Designing a minibinder against the toxin RelE

A lysine on a target helix, with a valine one turn to one side and an aspartate one turn to the other, marks the spot where this site changes from greasy to charged. The target is the addiction module toxin RelE from Bacteroidota, and its designed partner is a 91-residue minibinder. All structures and outcomes here are a structural model's predictions, plausible but untested by experiment.

Target sequence: MRKYSLNLSTHIPTSTKIDVFELCIDNESIFEGFYDEIISEGNKSVISDLVKAIKIVEDTANLQRRPSTKFRQLNVTKIKEKVYEAKCGIIRIYLFHEENLGRVIITGGKKDNQTKDIKSITKTITDYTNGKK

Starting binder: MTRLLRMFLEAIEAGPDAVFRFFSRREGGRFVPRGYLLIFSSEDLASAALARVVARHPEFRFEGDIFIVDDDDSPGPPRVVLNLRGTRLNQ

Predicted starting complex, target first:
Amino acid sequence: MRKYSLNLSTHIPTSTKIDVFELCIDNESIFEGFYDEIISEGNKSVISDLVKAIKIVEDTANLQRRPSTKFRQLNVTKIKEKVYEAKCGIIRIYLFHEENLGRVIITGGKKDNQTKDIKSITKTITDYTNGKK
Amino acid sequence: MTRLLRMFLEAIEAGPDAVFRFFSRREGGRFVPRGYLLIFSSEDLASAALARVVARHPEFRFEGDIFIVDDDDSPGPPRVVLNLRGTRLNQ
């Protein structure tokens, strides 16, 4: 049985207007796994894109507008949560807004996997929400 | 706390704008720290942090990339990234 939890993101300052969390399975951040994979691959351009994508999450958590080519709401059916994508280059960061709490980073992904990733994060949100009830 | 994490904590004392990031490798489904990304407001601060870590930890060989991340539509100044990696030297 998967155990979902939330930790405050270590990648986003705690001073943002909206708190930013990372979704964890068995106390391990899913996003941290993606982050570590990108860094360990060692491509400077992709690492720069990751840093920019994280900054987009920070900026929007401070209620600062970014272009829809960088930050947009995804059209995800069958869940009530608003799901967002922060995008730079091949890097995507997927997050949702949880009422009365803030933003929750689900995971990152690469451009080529986006259709599969969106399906997977939708299931993950559903499982997380059902586990709370 | 790993020795590499301790060295990175020492590096972030180099400046008020350093933002601490880490990376690790996946080993058996868990993360083992191998290096860190550090965010600075200037190249001077990043260079000073790298020099301090190198000087204080001769048991490691460090590889450090310093580069600027500048996203024109992002609020605030460009950020300076130090991608610091360390390998323990055999003794």

Every mutation is made in the binder. Each trial is compared with the baseline, meaning the best design so far.

1. Would M to R at position 7, D to E at position 65 and S to A at position 74 strengthen the grip? M7 has no steady target contact, D65 rests against target K44, and S74 hydrogen-bonds to target K55 and D59. Yes, predicted binding strengthens, and all three mutations enter the baseline. E65 adds a salt bridge to K44, A74 gives up the hydrogen bonds, R7 stays unengaged, and binder I39 now meets target V51. Glutamate's longer reach may help, though no mutation can be credited alone.

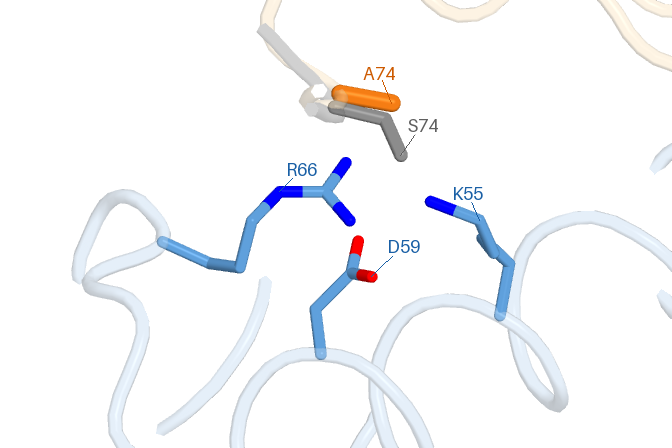
S to A at position 74, with the old side chain gray, the new one orange, and target K55, D59 and R66 blue. The close-ups each come from a single predicted structure, whose polar contacts are dashed; the text follows the consensus of the predictions, so the two can differ.

2. P to V at position 33: good idea or bad idea for binding? P33 sits in a strand, with no regular partner on the target. Neither, really: predicted binding holds steady, and the baseline stays. V33 finds no partner either, which may explain the indifference, although binder E65 loses its salt bridge.

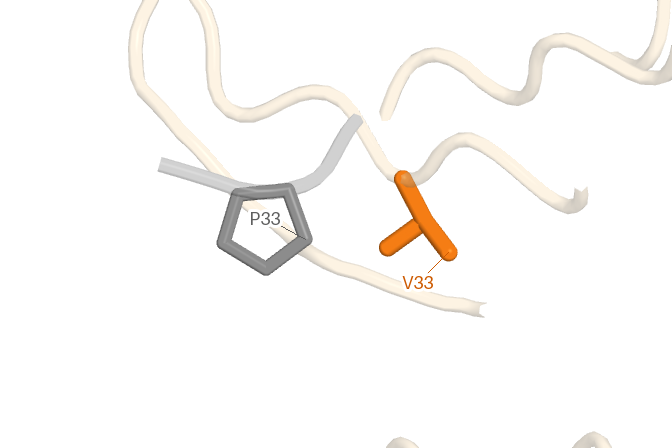
P to V at position 33, with the old binder laid onto the new pose and no target residue near enough to draw.

3. Is D to T at position 70 likely to make the binder stickier? D70, in a loop, only grazes target K52. No, it is predicted to be less sticky. T70 makes a backbone hydrogen bond to K52, but binder D71 and D73 lose salt bridges to target K70 and R66, respectively. The aspartate may help position its acidic neighbors.

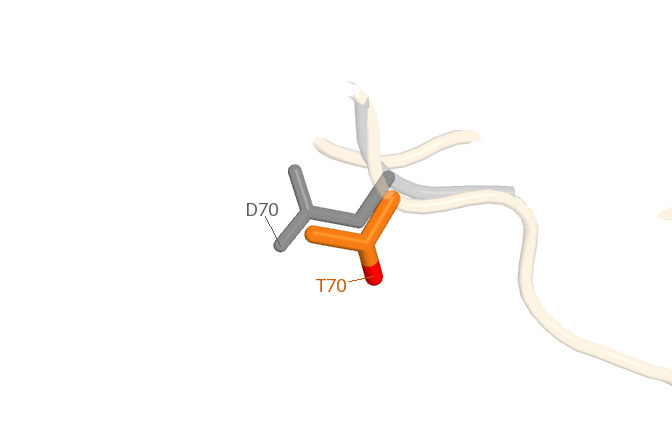
D to T at position 70, with no target residue near enough to draw.

4. Would F to T at position 22, F to G at position 67 and R to G at position 79 tighten the hold? F22 brushes target Y35 and D36, F67 brushes target K44 and I47, and R79 lies against target K55 while pairing with target E58. No, the predicted hold is far weaker, and the model cannot place the binder reliably. Glycines remove side chains and probably destabilize the strands, but the causes cannot be separated.

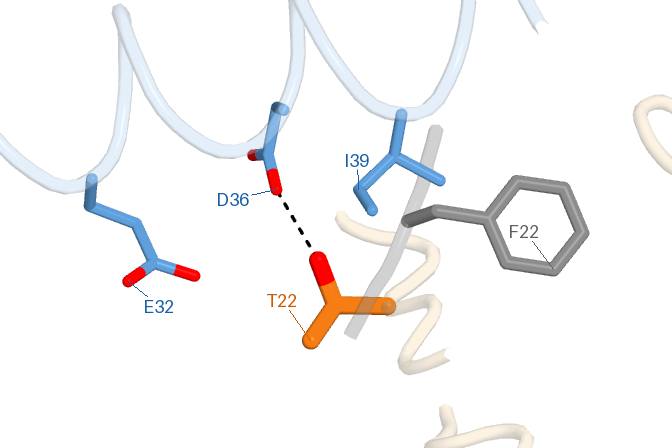
F to T at position 22, with target E32, D36 and I39.

5. Is D to L at position 70, replacing that light touch on target K52, a good idea or a bad one? A bad one: predicted binding drops sharply, leaving no dependable arrangement to inspect. Since threonine also does worse, the loop may need aspartate's charge or its ability to support a turn.

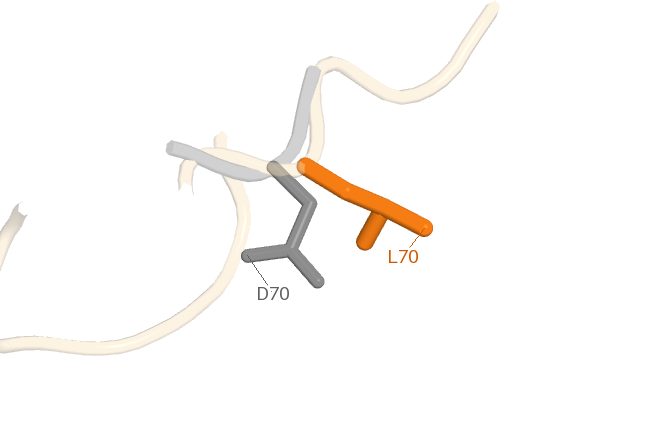
D to L at position 70, with no target residue in drawing range.

6. Is P to D at position 75 likely to add stickiness? P75, in the same loop, nestles against target D59 and Q64, and its backbone hydrogen-bonds to target K55. No, the model expects less. D75 keeps no steady contact, and binder D71 and D73 lose part of their charge pairing. Proline's rigidity probably organizes the loop, and an acid may be repelled by D59.

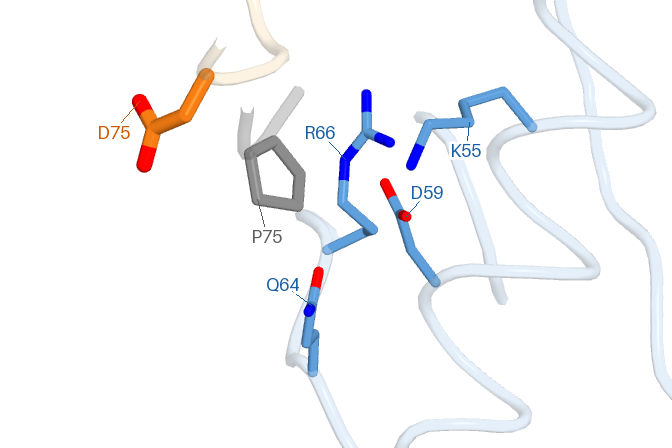
P to D at position 75, with target K55, D59, Q64 and R66.

7. Would R to D at position 79 improve the grip? From its strand, R79 reaches target K55 and forms a salt bridge with target E58. No, the computed grip is much weaker, with no trustworthy placement. Aspartate is probably too short to replace arginine, and its charge could repel E58.

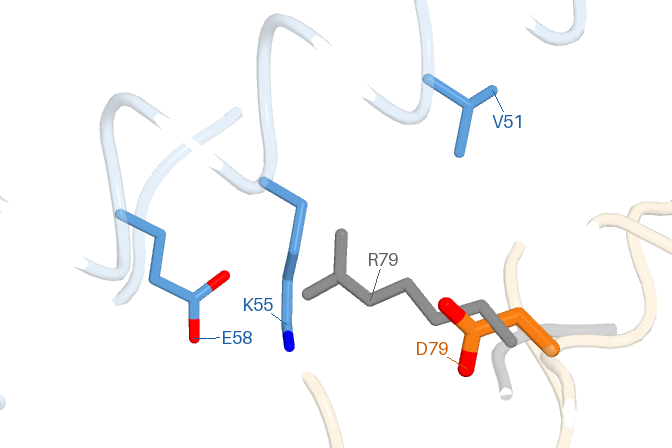
R to D at position 79, with target V51, K55 and E58.

8. F to I at position 20, E to I at position 65 and D to P at position 73: good idea or bad? F20 has no lasting contact, E65 pairs with target K44, and D73 pairs with target R66 and K70 while touching P67. Bad, by prediction: binding falls steeply and the fit becomes uncertain. Removing acids that face positive residues is a plausible cause, though no mutation is isolated.

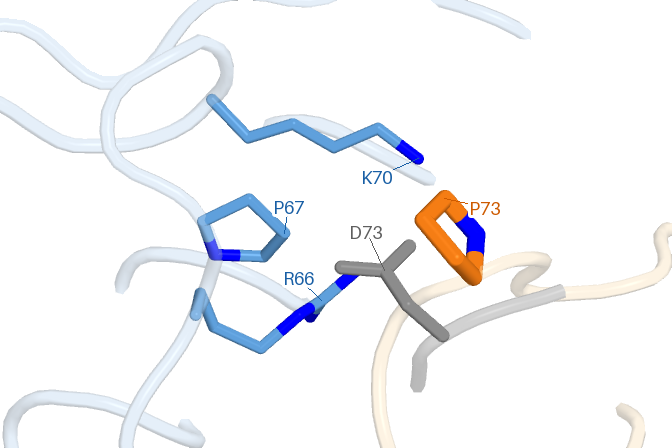
D to P at position 73, laid onto the earlier pose, with target R66, P67 and K70.

9. Are R to L at position 21, P to Q at position 75 and R to D at position 79 likely to make a stickier binder? R21 pairs with target E32 and touches Y35, P75 meets target K55, D59 and Q64, and R79 meets target K55 and E58. No, it is predicted to be far less sticky, with no convincing docking. D79 is very damaging alone, so this says little about the other mutations.

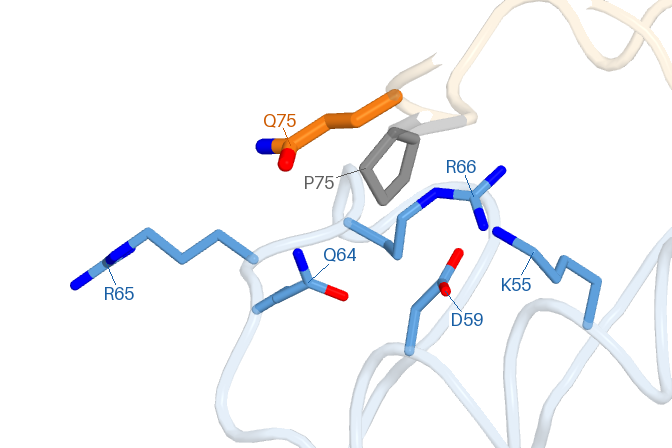
P to Q at position 75, laid onto the earlier pose, with target K55, D59, Q64, R65 and R66.

10. Would V to G at position 69, A to D at position 74 and P to R at position 75 strengthen binding? V69 sits against target S48, V51 and K52, A74 skims target K55, D59 and R66, and P75 meets target K55, D59 and Q64. No, modelled binding weakens greatly, and the binder's position is unclear. Losing valine's nonpolar surface along with proline's stiffness may loosen both strand and loop.

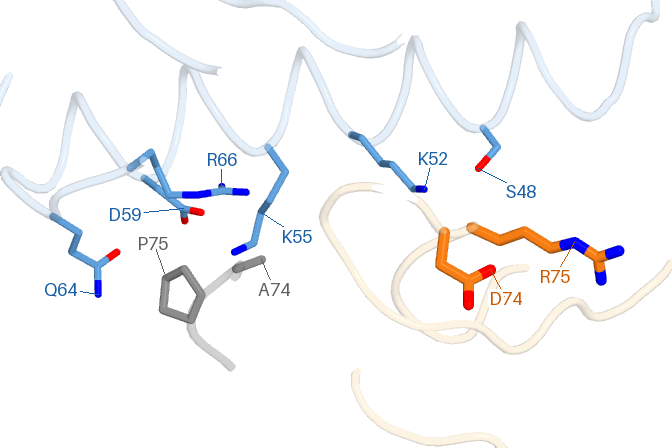
P to R at position 75 and A to D at position 74, laid onto the earlier pose, with target residues including K55, D59, Q64 and R66.

11. F to L at positions 22 and 23, with F to R at position 67: good move or bad? F23 contacts target D36, F22 lightly touches target Y35 and D36, and F67 lightly touches target K44 and I47. Bad: predicted affinity plunges, and no reliable complex emerges. The rings may support the binder's own fold, and arginine near K44 could add repulsion.

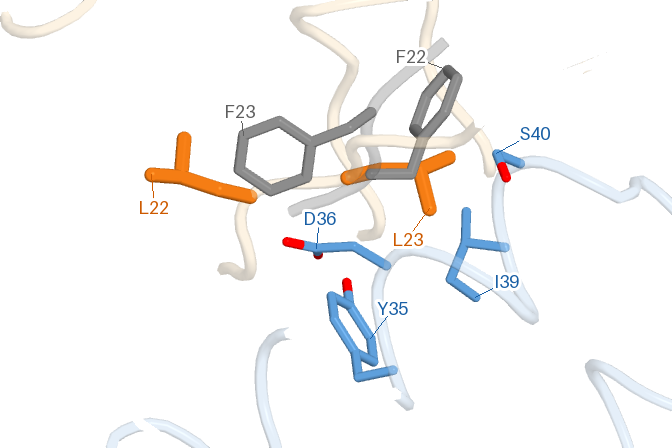
F to L at positions 22 and 23, laid onto the earlier pose, with target Y35, D36, I39 and S40.

12. Is A to E at position 74 likely to help the binder stick? A74 just skims target K55, D59 and R66. No, it is expected to stick far less well, and its placement is doubtful. Despite the positive residues nearby, a long acid may crowd the loop or run into D59's negative charge.

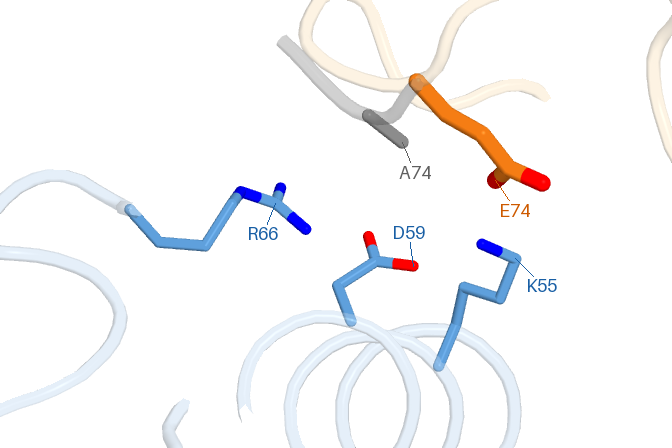
A to E at position 74, with target K55, D59 and R66.

13. Would F to Y at position 20, V to S at position 69 and D to E at position 73 firm up the grip? F20 has no steady partner, V69 covers target S48, V51 and K52, and D73 engages target R66, P67 and K70. No, the predicted grip is far weaker, with no credible docking. Serine may be too polar for V51, or glutamate too long for the loop's salt bridges.

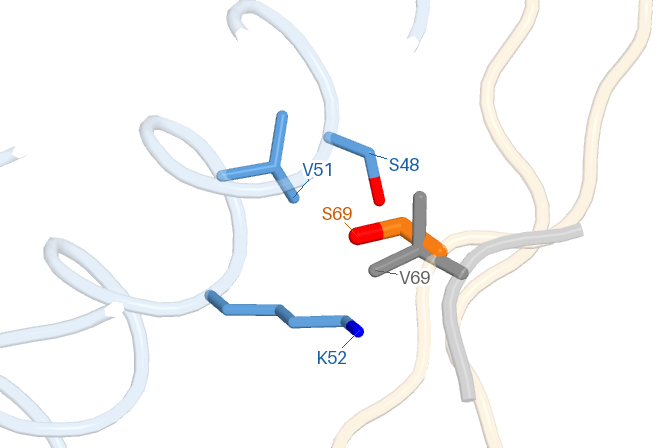
V to S at position 69, laid onto the earlier pose, with target S48, V51 and K52.

14. F to H at position 20: good idea or bad? F20, in the second helix, makes no lasting target contact. Good: predicted affinity rises greatly, and this becomes the baseline. The binder shifts, its L4 forming a backbone-to-backbone hydrogen bond with target T10 and its R34 a salt bridge with target E32, while its F23 and I39 let go of target D36 and V51. H20 still has no steady contact, so the effect seems indirect, and the contacts do not explain what triggers the shift.

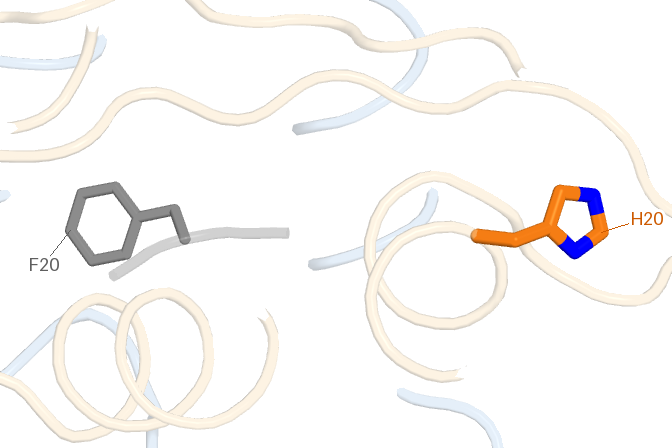
F to H at position 20, with the old binder laid onto the new pose and no target residue near enough to draw.

15. Are R to M at position 34, D to T at position 73 and R to H at position 79 likely to increase stickiness? R34 pairs with target E32 and D36, and D73 with target R66 and K70. R79 now hydrogen-bonds to the backbone of target V51 and lies against the like-charged K55. No, the model expects far less. M34 merely touches D36, T73 hydrogen-bonds to R66, and H79 touches V51 and K55 without the hydrogen bond. Lost salt bridges probably contribute, despite a new one from binder R25 to E32.

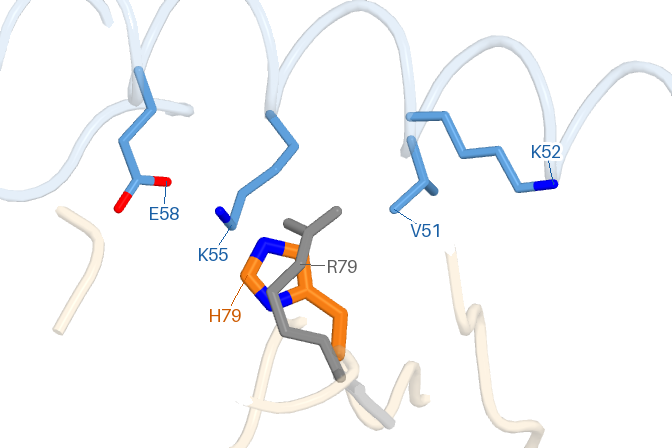
R to H at position 79, with target V51, K52, K55 and E58.

16. Would R to Y at position 79, where arginine meets target V51 and K55, strengthen the hold? No, the computed hold weakens. Y79 lies against both residues but lacks the hydrogen bond to V51, and binder P75 loses its own to K55. Those bonds seem to outweigh any relief from charge repulsion.

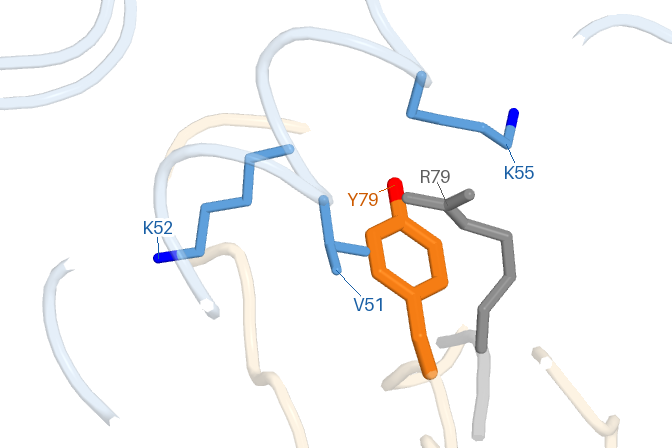
R to Y at position 79, with target V51, K52 and K55.

17. E to Q at position 65, F to Y at position 67 and P to W at position 75: good idea or bad? E65 pairs with target K44, F67 rests on target S48, and P75 meets target K55, D59, Q64 and R66. Bad: predicted binding drops. Q65 releases K44, Y67 only grazes target I47, and W75 adds a backbone hydrogen bond to D59 but leaves R66. The losses along the strand may outweigh the new bond.

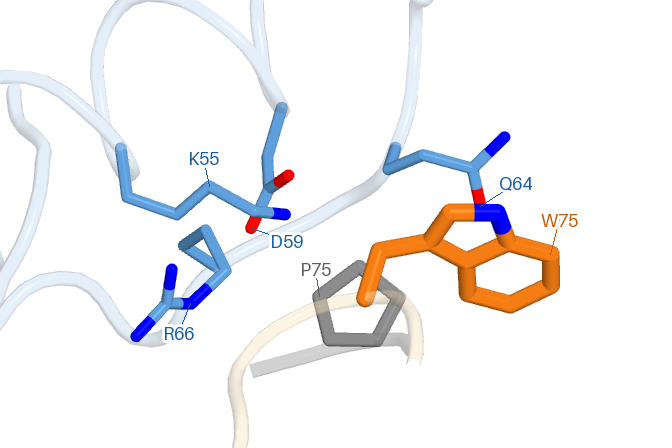
P to W at position 75, with target K55, D59, Q64 and R66.

18. Are R to K at position 34, L to M at position 37 and R to Y at position 79 likely to make it stickier? R34 bridges target E32 and D36, L37 lies against target Y35, I39 and I47, and R79 meets target V51 and K55. No, it is predicted to be much less sticky. M37 extends to target L50 and V51, and Y79 here keeps the V51 hydrogen bond, but K34 loses D36, binder D71 loses target K70, and binder P75 loses its bond to K55. That last loss also accompanies Y79 alone, suggesting that tyrosine disturbs the loop.

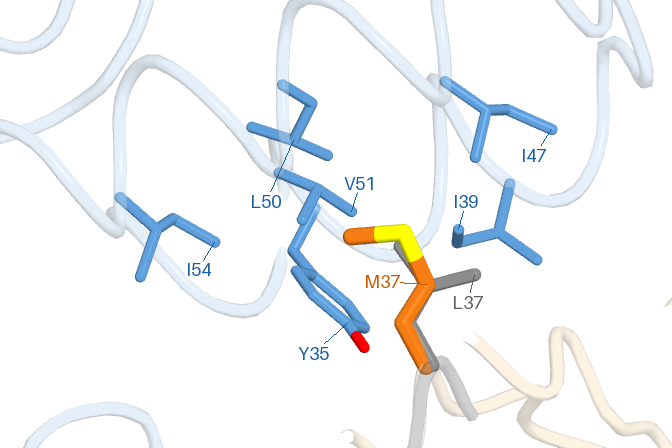
L to M at position 37, with target Y35, I39, I47, L50, V51 and I54.

19. Would R to T at position 3, R to G at position 25 and A to D at position 74 strengthen the grip? R3 lies across target L8, T10 and T14, R25 pairs with target D36, and A74 skims target K55, D59 and R66. No, the modelled grip weakens. T3 holds only T10, adding a backbone hydrogen bond, G25 loses contact, and D74 pairs with K55 but sits near the negative D59. Binder D71 and D73 also lose salt bridges, so the gains probably fail to cover the costs.

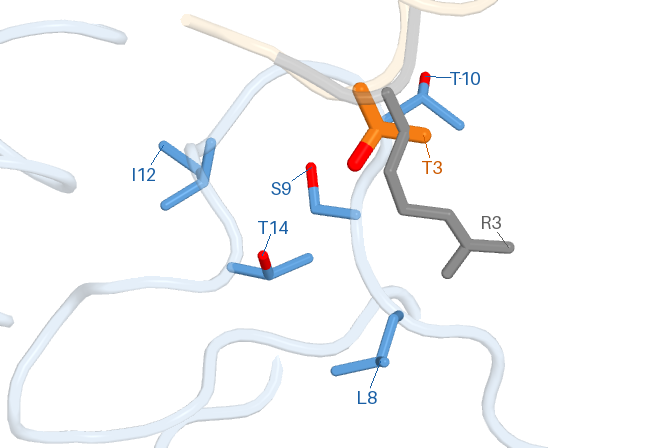
R to T at position 3, with target L8, S9, T10, I12 and T14.

The best design overall comes from trial 14. It carries M to R at position 7, F to H at position 20, D to E at position 65 and S to A at position 74. Its interface is confidently modelled, and it is predicted to bind far better than the starting binder.

Final binder: MTRLLRRFLEAIEAGPDAVHRFFSRREGGRFVPRGYLLIFSSEDLASAALARVVARHPEFRFEGEIFIVDDDDAPGPPRVVLNLRGTRLNQ

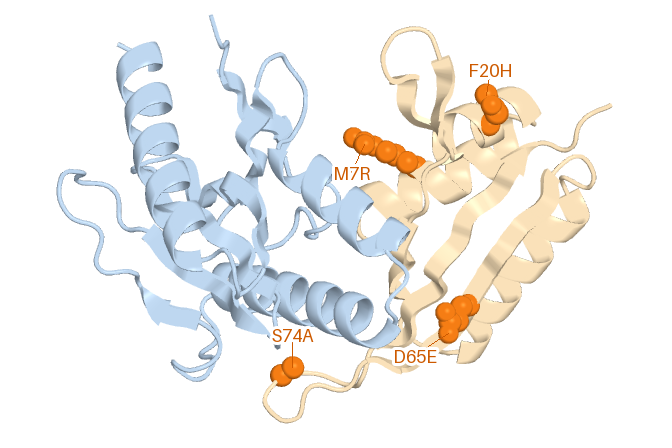
The whole final complex, with the target pale blue, the binder pale orange, and side chains that differ from the start as orange spheres.

So what does this target want from a binder? The predictions favor a nonpolar center flanked by matched charges. In the center, binder L37 covers target Y35, I39 and I47, binder F67 rests on target S48, and binder V69 and V81 cover target V51. Around it, they favor acids at binder positions 71 and 73 for target R66 and K70, glutamate at 65 for target K44, and arginines at 25 and 34 for the target's E32 and D36 patch. The binder's first few residues add a hold around target T10. These preferences rest on modelled contacts and combined mutations.

Single mutations give firmer support to binder H20, D70, P75 and R79, and to alanine over glutamate at 74. The predictions argue against acids at 74, 75 or 79, glycines in the contacting strands, and trading established salt bridges for extra packing. They also favor attention to residues that scarcely meet the target, since positions 20 and 70 both change predicted binding greatly.